# Fitting an antibody to a glutamate synthase domain

An aspartate sits at the end of a helix in this target, a glutamate synthase central-N domain-containing protein from Rhabditida. The helix also carries small, nonpolar and acidic side chains, while a neighboring strand offers positive charges.

Target sequence: MMLSYLQVLKRTTYKGWRTKVIDIVYPTQHDSKGLVPALDRICSEACAAALDGYQVIVLSDRRVCRQLVAISPLLALGAVHQCLLKQQLRMKVAFSMIIYG

Starting antibody Fv: VH: DVQLQESGPSLVKPSQTLSLTCSVTGDSITNDAWSWIRKFPGNRLEYMGYVLSERYHDYNPSLKSRISITRDTSKNQYYLDLNSVTTEDTATYYCANHRMEYWGQGTLVTVSA VL: DIVLTQSPATLSVTPGNSVSLSCRASQSIGDELHWYQQKSHESPRLLIKYTSELLSGIPSRFSGSGSGTDFTLSINSVETEDFGMYFCQQRETDPNTFGGGTKLEIK

Folding the sequences together gives this model.
Amino acid sequence: MMLSYLQVLKRTTYKGWRTKVIDIVYPTQHDSKGLVPALDRICSEACAAALDGYQVIVLSDRRVCRQLVAISPLLALGAVHQCLLKQQLRMKVAFSMIIYG
Amino acid sequence: DVQLQESGPSLVKPSQTLSLTCSVTGDSITNDAWSWIRKFPGNRLEYMGYVLSERYHDYNPSLKSRISITRDTSKNQYYLDLNSVTTEDTATYYCANHRMEYWGQGTLVTVSA
Amino acid sequence: DIVLTQSPATLSVTPGNSVSLSCRASQSIGDELHWYQQKSHESPRLLIKYTSELLSGIPSRFSGSGSGTDFTLSINSVETEDFGMYFCQQRETDPNTFGGGTKLEIK
């Protein structure tokens, strides 16, 4: 299951492996004005995680609810990929995604 | 060796903007993300936020629209601006790299009339 | 915000004895718990990251353990240079938060 996979990743005995979960949601009340700031936040978190030595970044929409809307997983992945490339950090991390639909 | 040094005023009046500078030597600030942390009287530590680039930064929600952390790569410095301060913002302010392995020595900022 | 509760607030110990400092999180933080030491008039110093990983240059008498919500910093055979404040920090959930600290003092 996706949650079991994430739990194994986060609790693996792999030495040096660290997983950072980044939520790809933002407040529903922000509407269209919330998307760009949310993408910037997600990119900042991803770049900071790469600098901190995390090896796996998980983009998660699991927290979606009435108050939190999800960014398109493909849009979020594309934005993070490009941000990491521009910062010369892309080769330091691998992606995994938790998408529930 | 990476070294960080805070500078700025030690006294700021309520409602003004607290502005601090962190000077980084021993590495380019483009190689890391850079944070501000403050310690209140009574030994309570608060993470304030970080800057990675002009576009990428993140701030503690408790400081929301009051805080700005920016950098100047030509001077190898980054900055804290905290708007609309009150006496509750009196604290020792530290700069540190994002992983908090390197810290400045701290600067006490007092907010009073 | 995740609250980290450190206990005891003050711990008096004779050099040579061993101590354990507690940090409890208000919700699970996995292993994202880090320990700092701060002596008087000094900046915080990162001792342990990710619960149990000692930073280079930190004496082996320091160790960390725990998971989820309950974490411990242990100092085997406390030396006089170890007295000061100890803070835990979580990085699992934004914003990063610190515990209230434990003062380790000579008895």
């Amino acid at each position: 299951m996706m949650l079991s996979y994430l739990q194994v990743l986060k609790r693996t005995t792999y030495k040096g492996w660290r997983t950072k979960v980044i939520d790809i949601v933002y407040p529903t009340q922000h509407d269209s004005k919330g998307l760009v700031p949310a993408l910037d936040r997600i990119c900042s978190e991803a770049c900071a995680a790469a600098l901190d030595g995390y090896q796996v970044i998980v983009l998660s929409d699991r927290r979606v609810c009435r108050q939190l809307v999800a960014i398109s997983p493909l849009l979020a992945l594309g934005a993070v990929h490009q941000c990491l490339l521009k910062q010369q950090l892309r080769m330091k991390v691998a992606f995994s995604m938790i998408i529930y639909g | 060796d990476v070294q960080l040094q805070e500078s700025g005023p030690s006294l700021v009046k309520p409602s003004q903007t607290l502005s601090l500078t962190c000077s980084v030597t021993g590495d380019s600030i483009t190689n890391d993300a850079w944070s501000w942390i403050r310690k209140f009287p009574g030994n309570r530590l608060e993470y304030m936020g970080y800057v990675l680039s002009e576009r990428y930064h993140d701030y503690n929600p408790s400081l929301k629209s009051r805080i700005s952390i920016t950098r100047d790569t030509s001077k190898n410095q980054y900055y804290l601006d905290l708007n609309s301060v009150t006496t509750e913002d009196t604290a020792t302010y530290y700069c540190a790299n994002h992983r908090m392995e390197y810290w400045g020595q701290g600067t006490l900022v007092t907010v009073s009339a | 915000d995740i609250v980290l509760t450190q206990s005891p607030a003050t711990l008096s110990v004779t050099p040579g004895n061993s101590v354990s400092l507690s940090c409890r999180a208000s919700q699970s933080i996995g292993d994202e718990l880090h320990w700092y030491q701060q002596k008087s008039h000094e900046s915080p110093r990162l001792l342990i990251k990710y619960t149990s990983e000692l930073l280079s240059g930190i004496p082996s008498r320091f160790s960390g353990s725990g998971s989820g919500t309950d974490f411990t910093l242990s100092i085997n055979s406390v030396e006089t240079e170890d007295f000061g404040m100890y803070f835990c920090q979580q990085r699992e959930t934004d914003p990063n938060t610190f515990g209230g600290g434990t003062k380790l003092e000579i008895k």

HC and LC mark the antibody's heavy and light chains, and residues without a prefix belong to the target. Numbering is sequential along each chain. All structures and binding effects here came from computation, not experiment.

In the starting model, that aspartate, D52, met HC H98, HC R99 and LC R91. CDR-H2 lay along the helix from D40 to L51, and LC D31 and LC E53 formed salt bridges with R18.

## Design 1: HC Y56F

HC Y56F reduced predicted binding. The tyrosine in CDR-H2 had rested against C43, S44 and C83, whereas the phenylalanine variant could not be placed reliably. The hydroxyl apparently mattered, though the contacts did not show why.

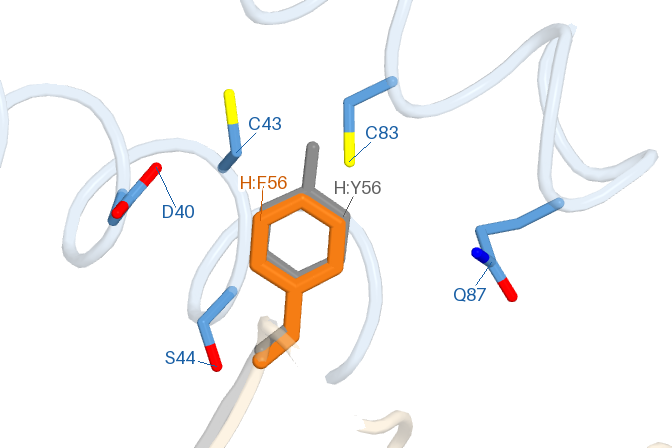
HC Y56F near D40, C43, S44, C83 and Q87, with the old side chain gray, the new one orange and target residues blue. These views use one predicted model apiece and draw its polar contacts as dashes; the text counts only contacts that most of the models share.

## Design 2: HC A33T

With HC A33T, predicted binding was weaker than at the start. This CDR-H1 alanine had only grazed L51, and the threonine variant's position was uncertain. There may have been too little room for a branched side chain.

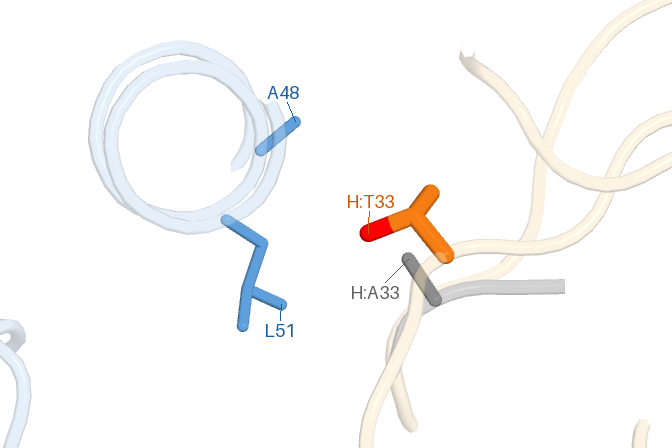
HC A33T beside target A48 and L51.

## Design 3: HC R99Y + LC E53G

HC R99Y + LC E53G made predicted binding much weaker. HC R99 had lain against D52 and LC E53 had paired with R18; the new design had no dependable binding mode. Each change removed a charge complementary to the target, so either could have been responsible.

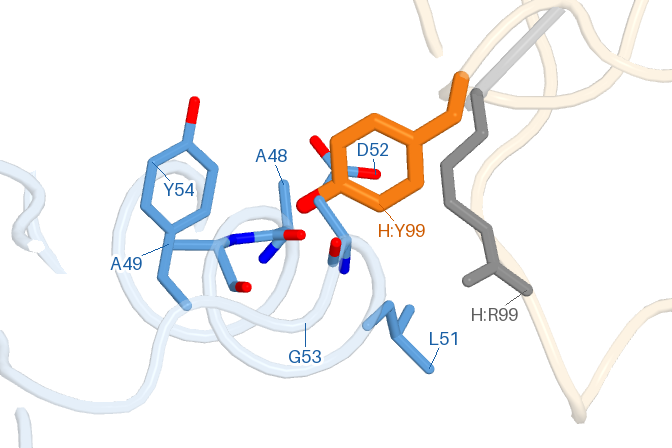
HC R99Y, laid onto the earlier design's pose, with target A48, A49, L51, D52, G53 and Y54.

## Design 4: HC R55Y

Predicted binding was sharply reduced by HC R55Y. The CDR-H2 arginine had leaned on D40 and formed a salt bridge with it. Neutral tyrosine cannot supply that pairing, which may explain why no convincing complex emerged.

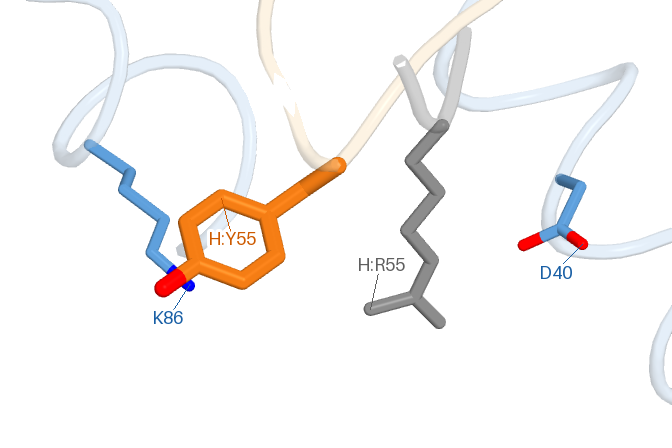
HC R55Y with target D40 and K86.

## Design 5: HC L52A

HC L52A left predicted binding much weaker, and the starting antibody remained the best design so far. This CDR-H2 leucine had nestled against C47, L51 and Q87. The alanine variant found no clear placement, probably because a methyl group covered too little of this largely nonpolar patch.

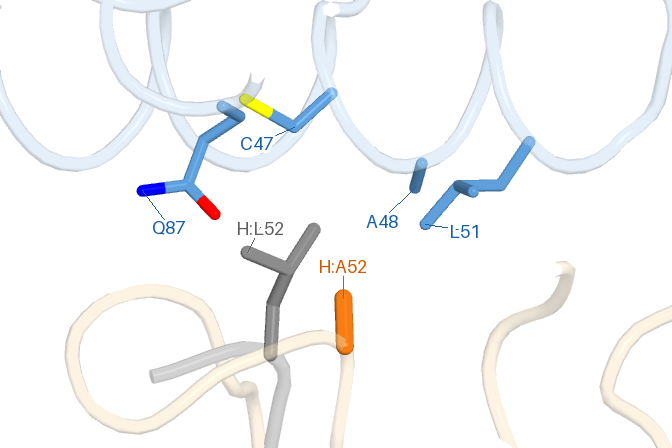
HC L52A facing target C47, A48, L51 and Q87.

## Design 6: LC Y50H + LC D94S

LC Y50H + LC D94S improved predicted binding, and both changes were carried forward. In CDR-L2, histidine kept the tyrosine's contact with R18 and added a hydrogen bond to it. In CDR-L3, aspartate had sat near the similarly negative E45, while serine made no lasting contact. The new bond, relief from repulsion, or both could have helped.

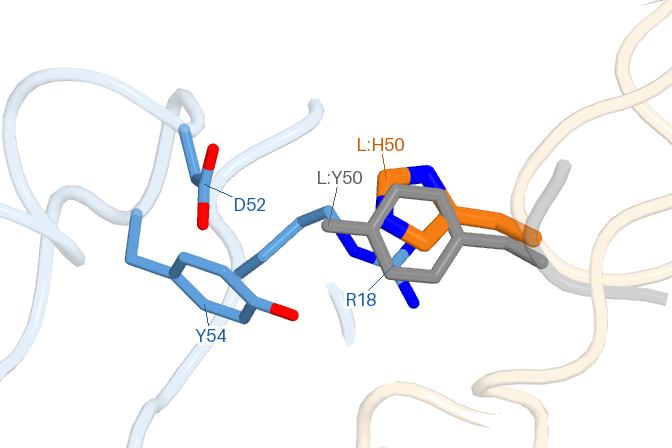
LC Y50H among target R18, D52 and Y54.

## Design 7: HC H57A + LC H50Y

HC H57A + LC H50Y gave weaker predicted binding than design 6. HC position 57 only brushed S44, before and after. The restored LC tyrosine touched R18 and Y54, but hydrogen-bonded to Y54 instead of R18. That trade may have cost something, although an indirect effect of HC H57A on CDR-H2 was also possible.

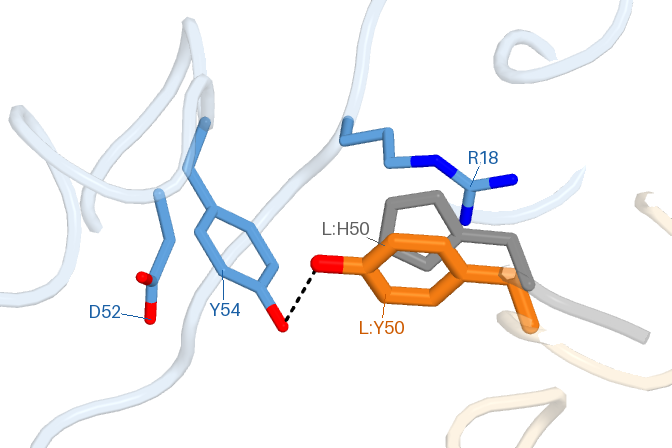
LC H50Y with target R18, D52 and Y54.

## Design 8: HC L52I

Predicted binding was stronger with HC L52I, making this the best design so far. Leucine had contacted C47 and Q87; isoleucine settled against S44, C47 and A48. Branching closer to the backbone seemed to suit these small helix residues. The gain came despite a lost hydrogen bond to S44 elsewhere and the approach of like charges, HC D32 to D52 and HC D58 to E45.

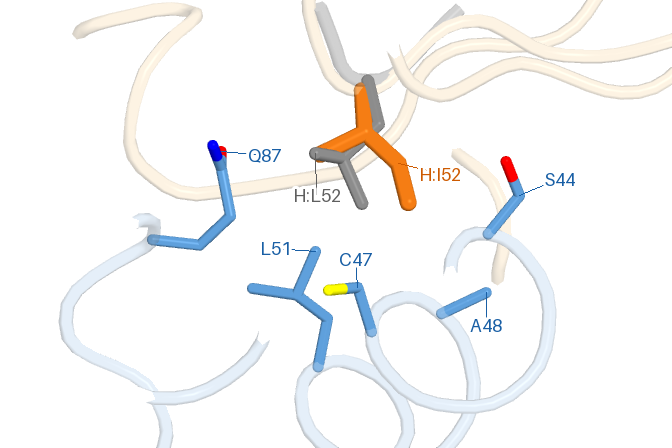
HC L52I alongside target S44, C47, A48, L51 and Q87.

## Design 9: HC I52L + HC R99S

HC I52L + HC R99S greatly reduced predicted binding relative to design 8. Leucine returned to C47 and Q87, giving up S44 and A48. In CDR-H3, arginine had pressed against D52 and hydrogen-bonded to the backbone of L51 and D52, whereas serine scarcely reached D52. Losing those bonds probably added to the cost of undoing the isoleucine.

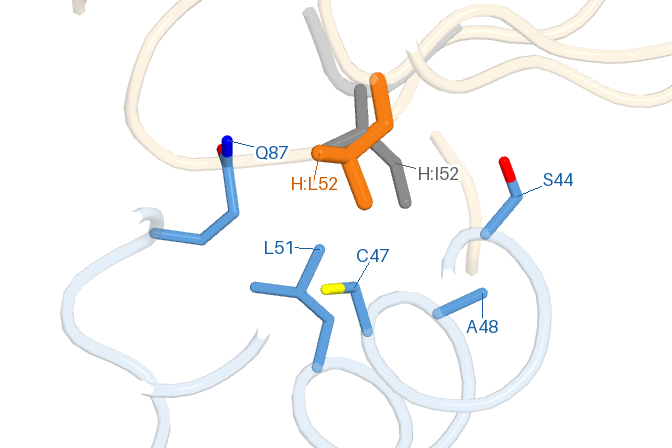
HC I52L with target S44, C47, A48, L51 and Q87.

## Design 10: HC I52M + LC R91H

For HC I52M + LC R91H, predicted binding was much weaker. Methionine kept C47 and A48 but exchanged S44 for L51. LC R91 had made a salt bridge with D52 and a backbone hydrogen bond to K20; histidine merely skimmed K20, D52 and Y54. A shorter, mostly neutral side chain plausibly served D52 poorly, but methionine may have contributed too.

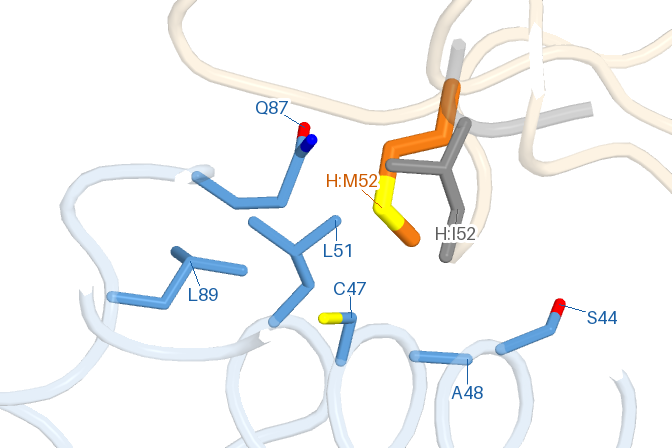
HC I52M near target S44, C47, A48, L51, Q87 and L89.

## Design 11: HC N31L + HC S53R

HC N31L + HC S53R reduced predicted binding substantially. Leucine kept the asparagine's faint contact with L51 and brushed Q87 and Q88. Arginine rested against Q87, which serine had hardly reached. Meanwhile, HC Y50 lost its hydrogen bond to the S44 backbone and HC I52 lost its packing on S44, suggesting that extra contact at the edge unsettled the fit along the helix.

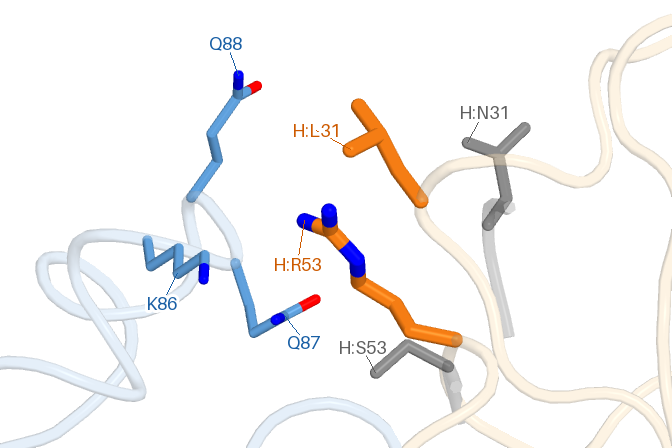
HC N31L + HC S53R with target K86, Q87 and Q88.

## Design 12: HC I52D + HC H98R

Much weaker predicted binding followed HC I52D + HC H98R. Isoleucine had covered S44, C47 and A48, and histidine had hydrogen-bonded to D52; the variant yielded no trustworthy arrangement. Burying an aspartate on a mostly nonpolar surface is usually costly, and arginine may have been too long despite its suitable charge. The two effects were not separated.

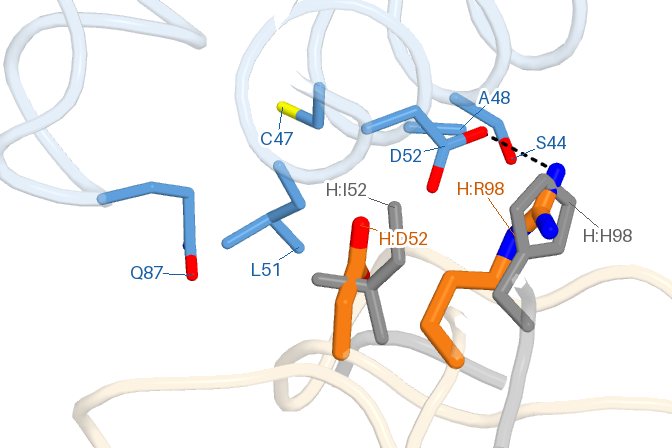
HC I52D + HC H98R beside target S44, C47, A48, L51, D52 and Q87.

## Design 13: LC H50Y + LC R91K

LC H50Y + LC R91K left predicted binding essentially unchanged, so design 8 stayed the best design so far. Histidine had hydrogen-bonded to R18 and Y54; tyrosine lay against both but bonded only to Y54. Lysine preserved the backbone bond to K20 without the D52 salt bridge. Neither lost interaction appeared indispensable in this combination, perhaps because the positive charge remained and packing on Y54 compensated.

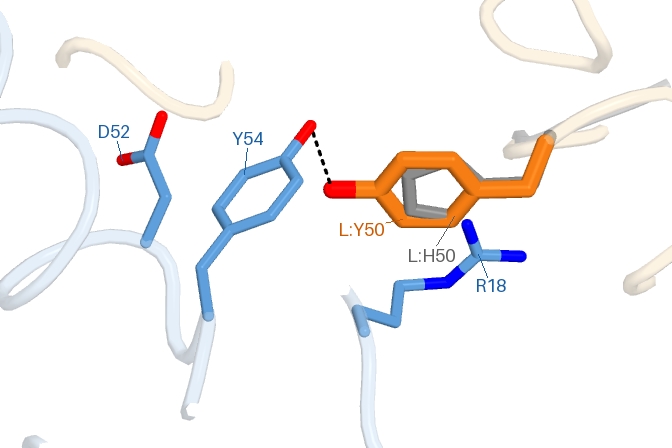
LC H50Y next to target R18, D52 and Y54.

## Design 14: HC N31I

Predicted binding was reduced with HC N31I. Both side chains only grazed L51 from CDR-H1. Farther away, LC E32 gained a salt bridge with R18 but stopped packing against Y54, and some like charges separated. These mixed shifts offered no clear explanation.

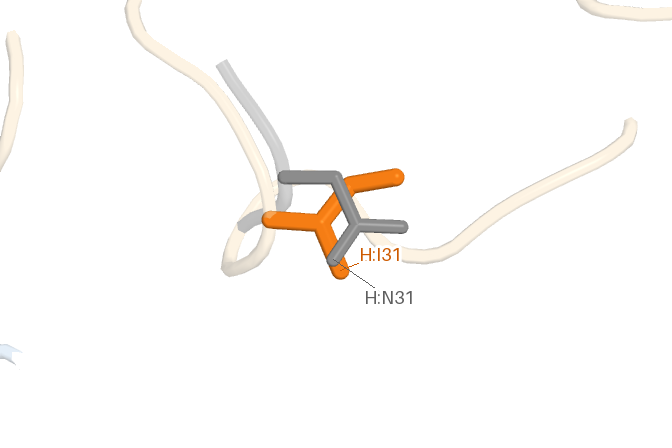
HC N31I, with no target residue close enough to be drawn.

## Design 15: HC D58R + LC P95L

HC D58R + LC P95L gave stronger predicted binding than design 8, and both changes were kept. The CDR-H2 aspartate had been near the negative E45; arginine lay against R41 and S44, despite sharing R41's charge. LC position 95 had no persistent target contact either way, but neighboring LC S94 now touched and hydrogen-bonded to E45, and LC E32 gained a salt bridge with K20. Removing the acid, reshaping CDR-L3, or both may have helped.

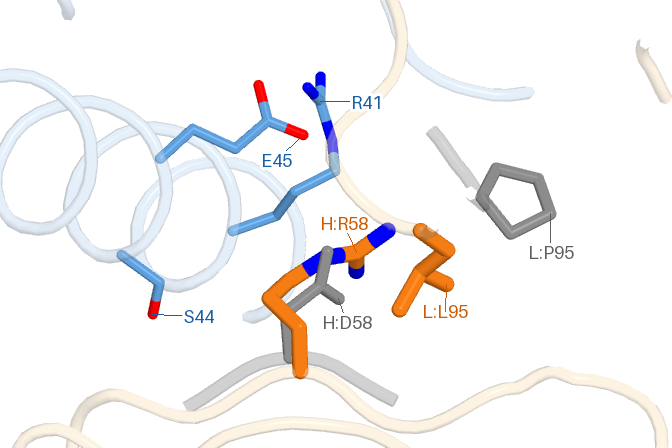
HC D58R + LC P95L with target R41, S44 and E45.

## Design 16: LC G30D

With LC G30D, predicted binding was about the same as for design 15, and the change was not kept. The CDR-L1 glycine had made no stable contact, while aspartate formed a salt bridge with K10. Such a pair may gain little when water already accommodates both charges well.

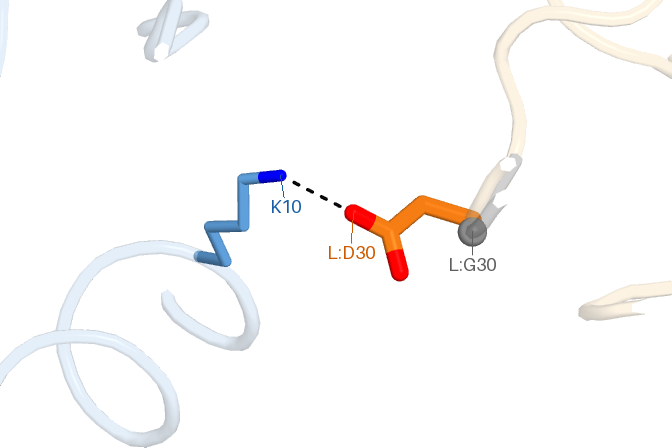
LC G30D and target K10.

## The resulting antibody

Design 15 was the best overall, with much stronger predicted binding than the start and a confidently modelled interface. It carried HC L52I + HC D58R + LC Y50H + LC D94S + LC P95L.

Final sequence: VH: DVQLQESGPSLVKPSQTLSLTCSVTGDSITNDAWSWIRKFPGNRLEYMGYVISERYHRYNPSLKSRISITRDTSKNQYYLDLNSVTTEDTATYYCANHRMEYWGQGTLVTVSA VL: DIVLTQSPATLSVTPGNSVSLSCRASQSIGDELHWYQQKSHESPRLLIKHTSELLSGIPSRFSGSGSGTDFTLSINSVETEDFGMYFCQQRETSLNTFGGGTKLEIK

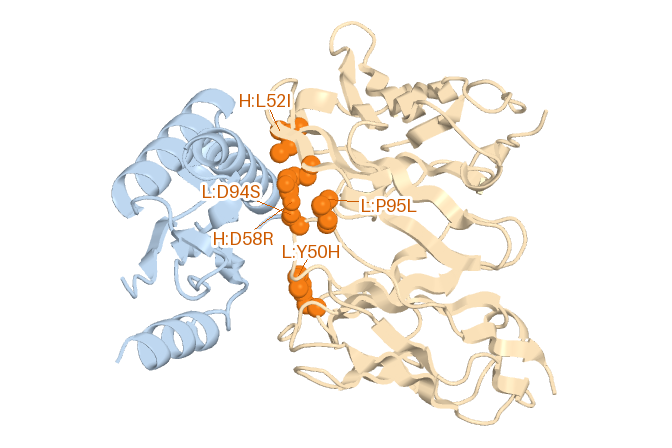
The final complex, with the target pale blue, the antibody pale orange and side chains that differ from the start as orange spheres.

## What this target wants

Along the helix, the predictions favored a branched hydrophobic side chain at HC 52, with isoleucine ahead of leucine and alanine far behind. They also favored arginine at HC 55 for D40 and tyrosine at HC 56 against C43, S44 and C83. Single changes supported each preference.

Paired changes gave less certain guidance. The favored designs surrounded D52 with hydrogen-bonding or positive side chains: HC H98, HC R99, and arginine or lysine at LC 91. They met R18 with LC D31, LC E53 and a hydrogen-bonding ring at LC 50.

The predictions argued against acids near E45, at HC 58 and LC 94, and against extra bulk at HC 33 or greasy side chains at HC 31. They favored a close fit to the helix with complementary charges around it, while added contacts at the rim brought no evident benefit.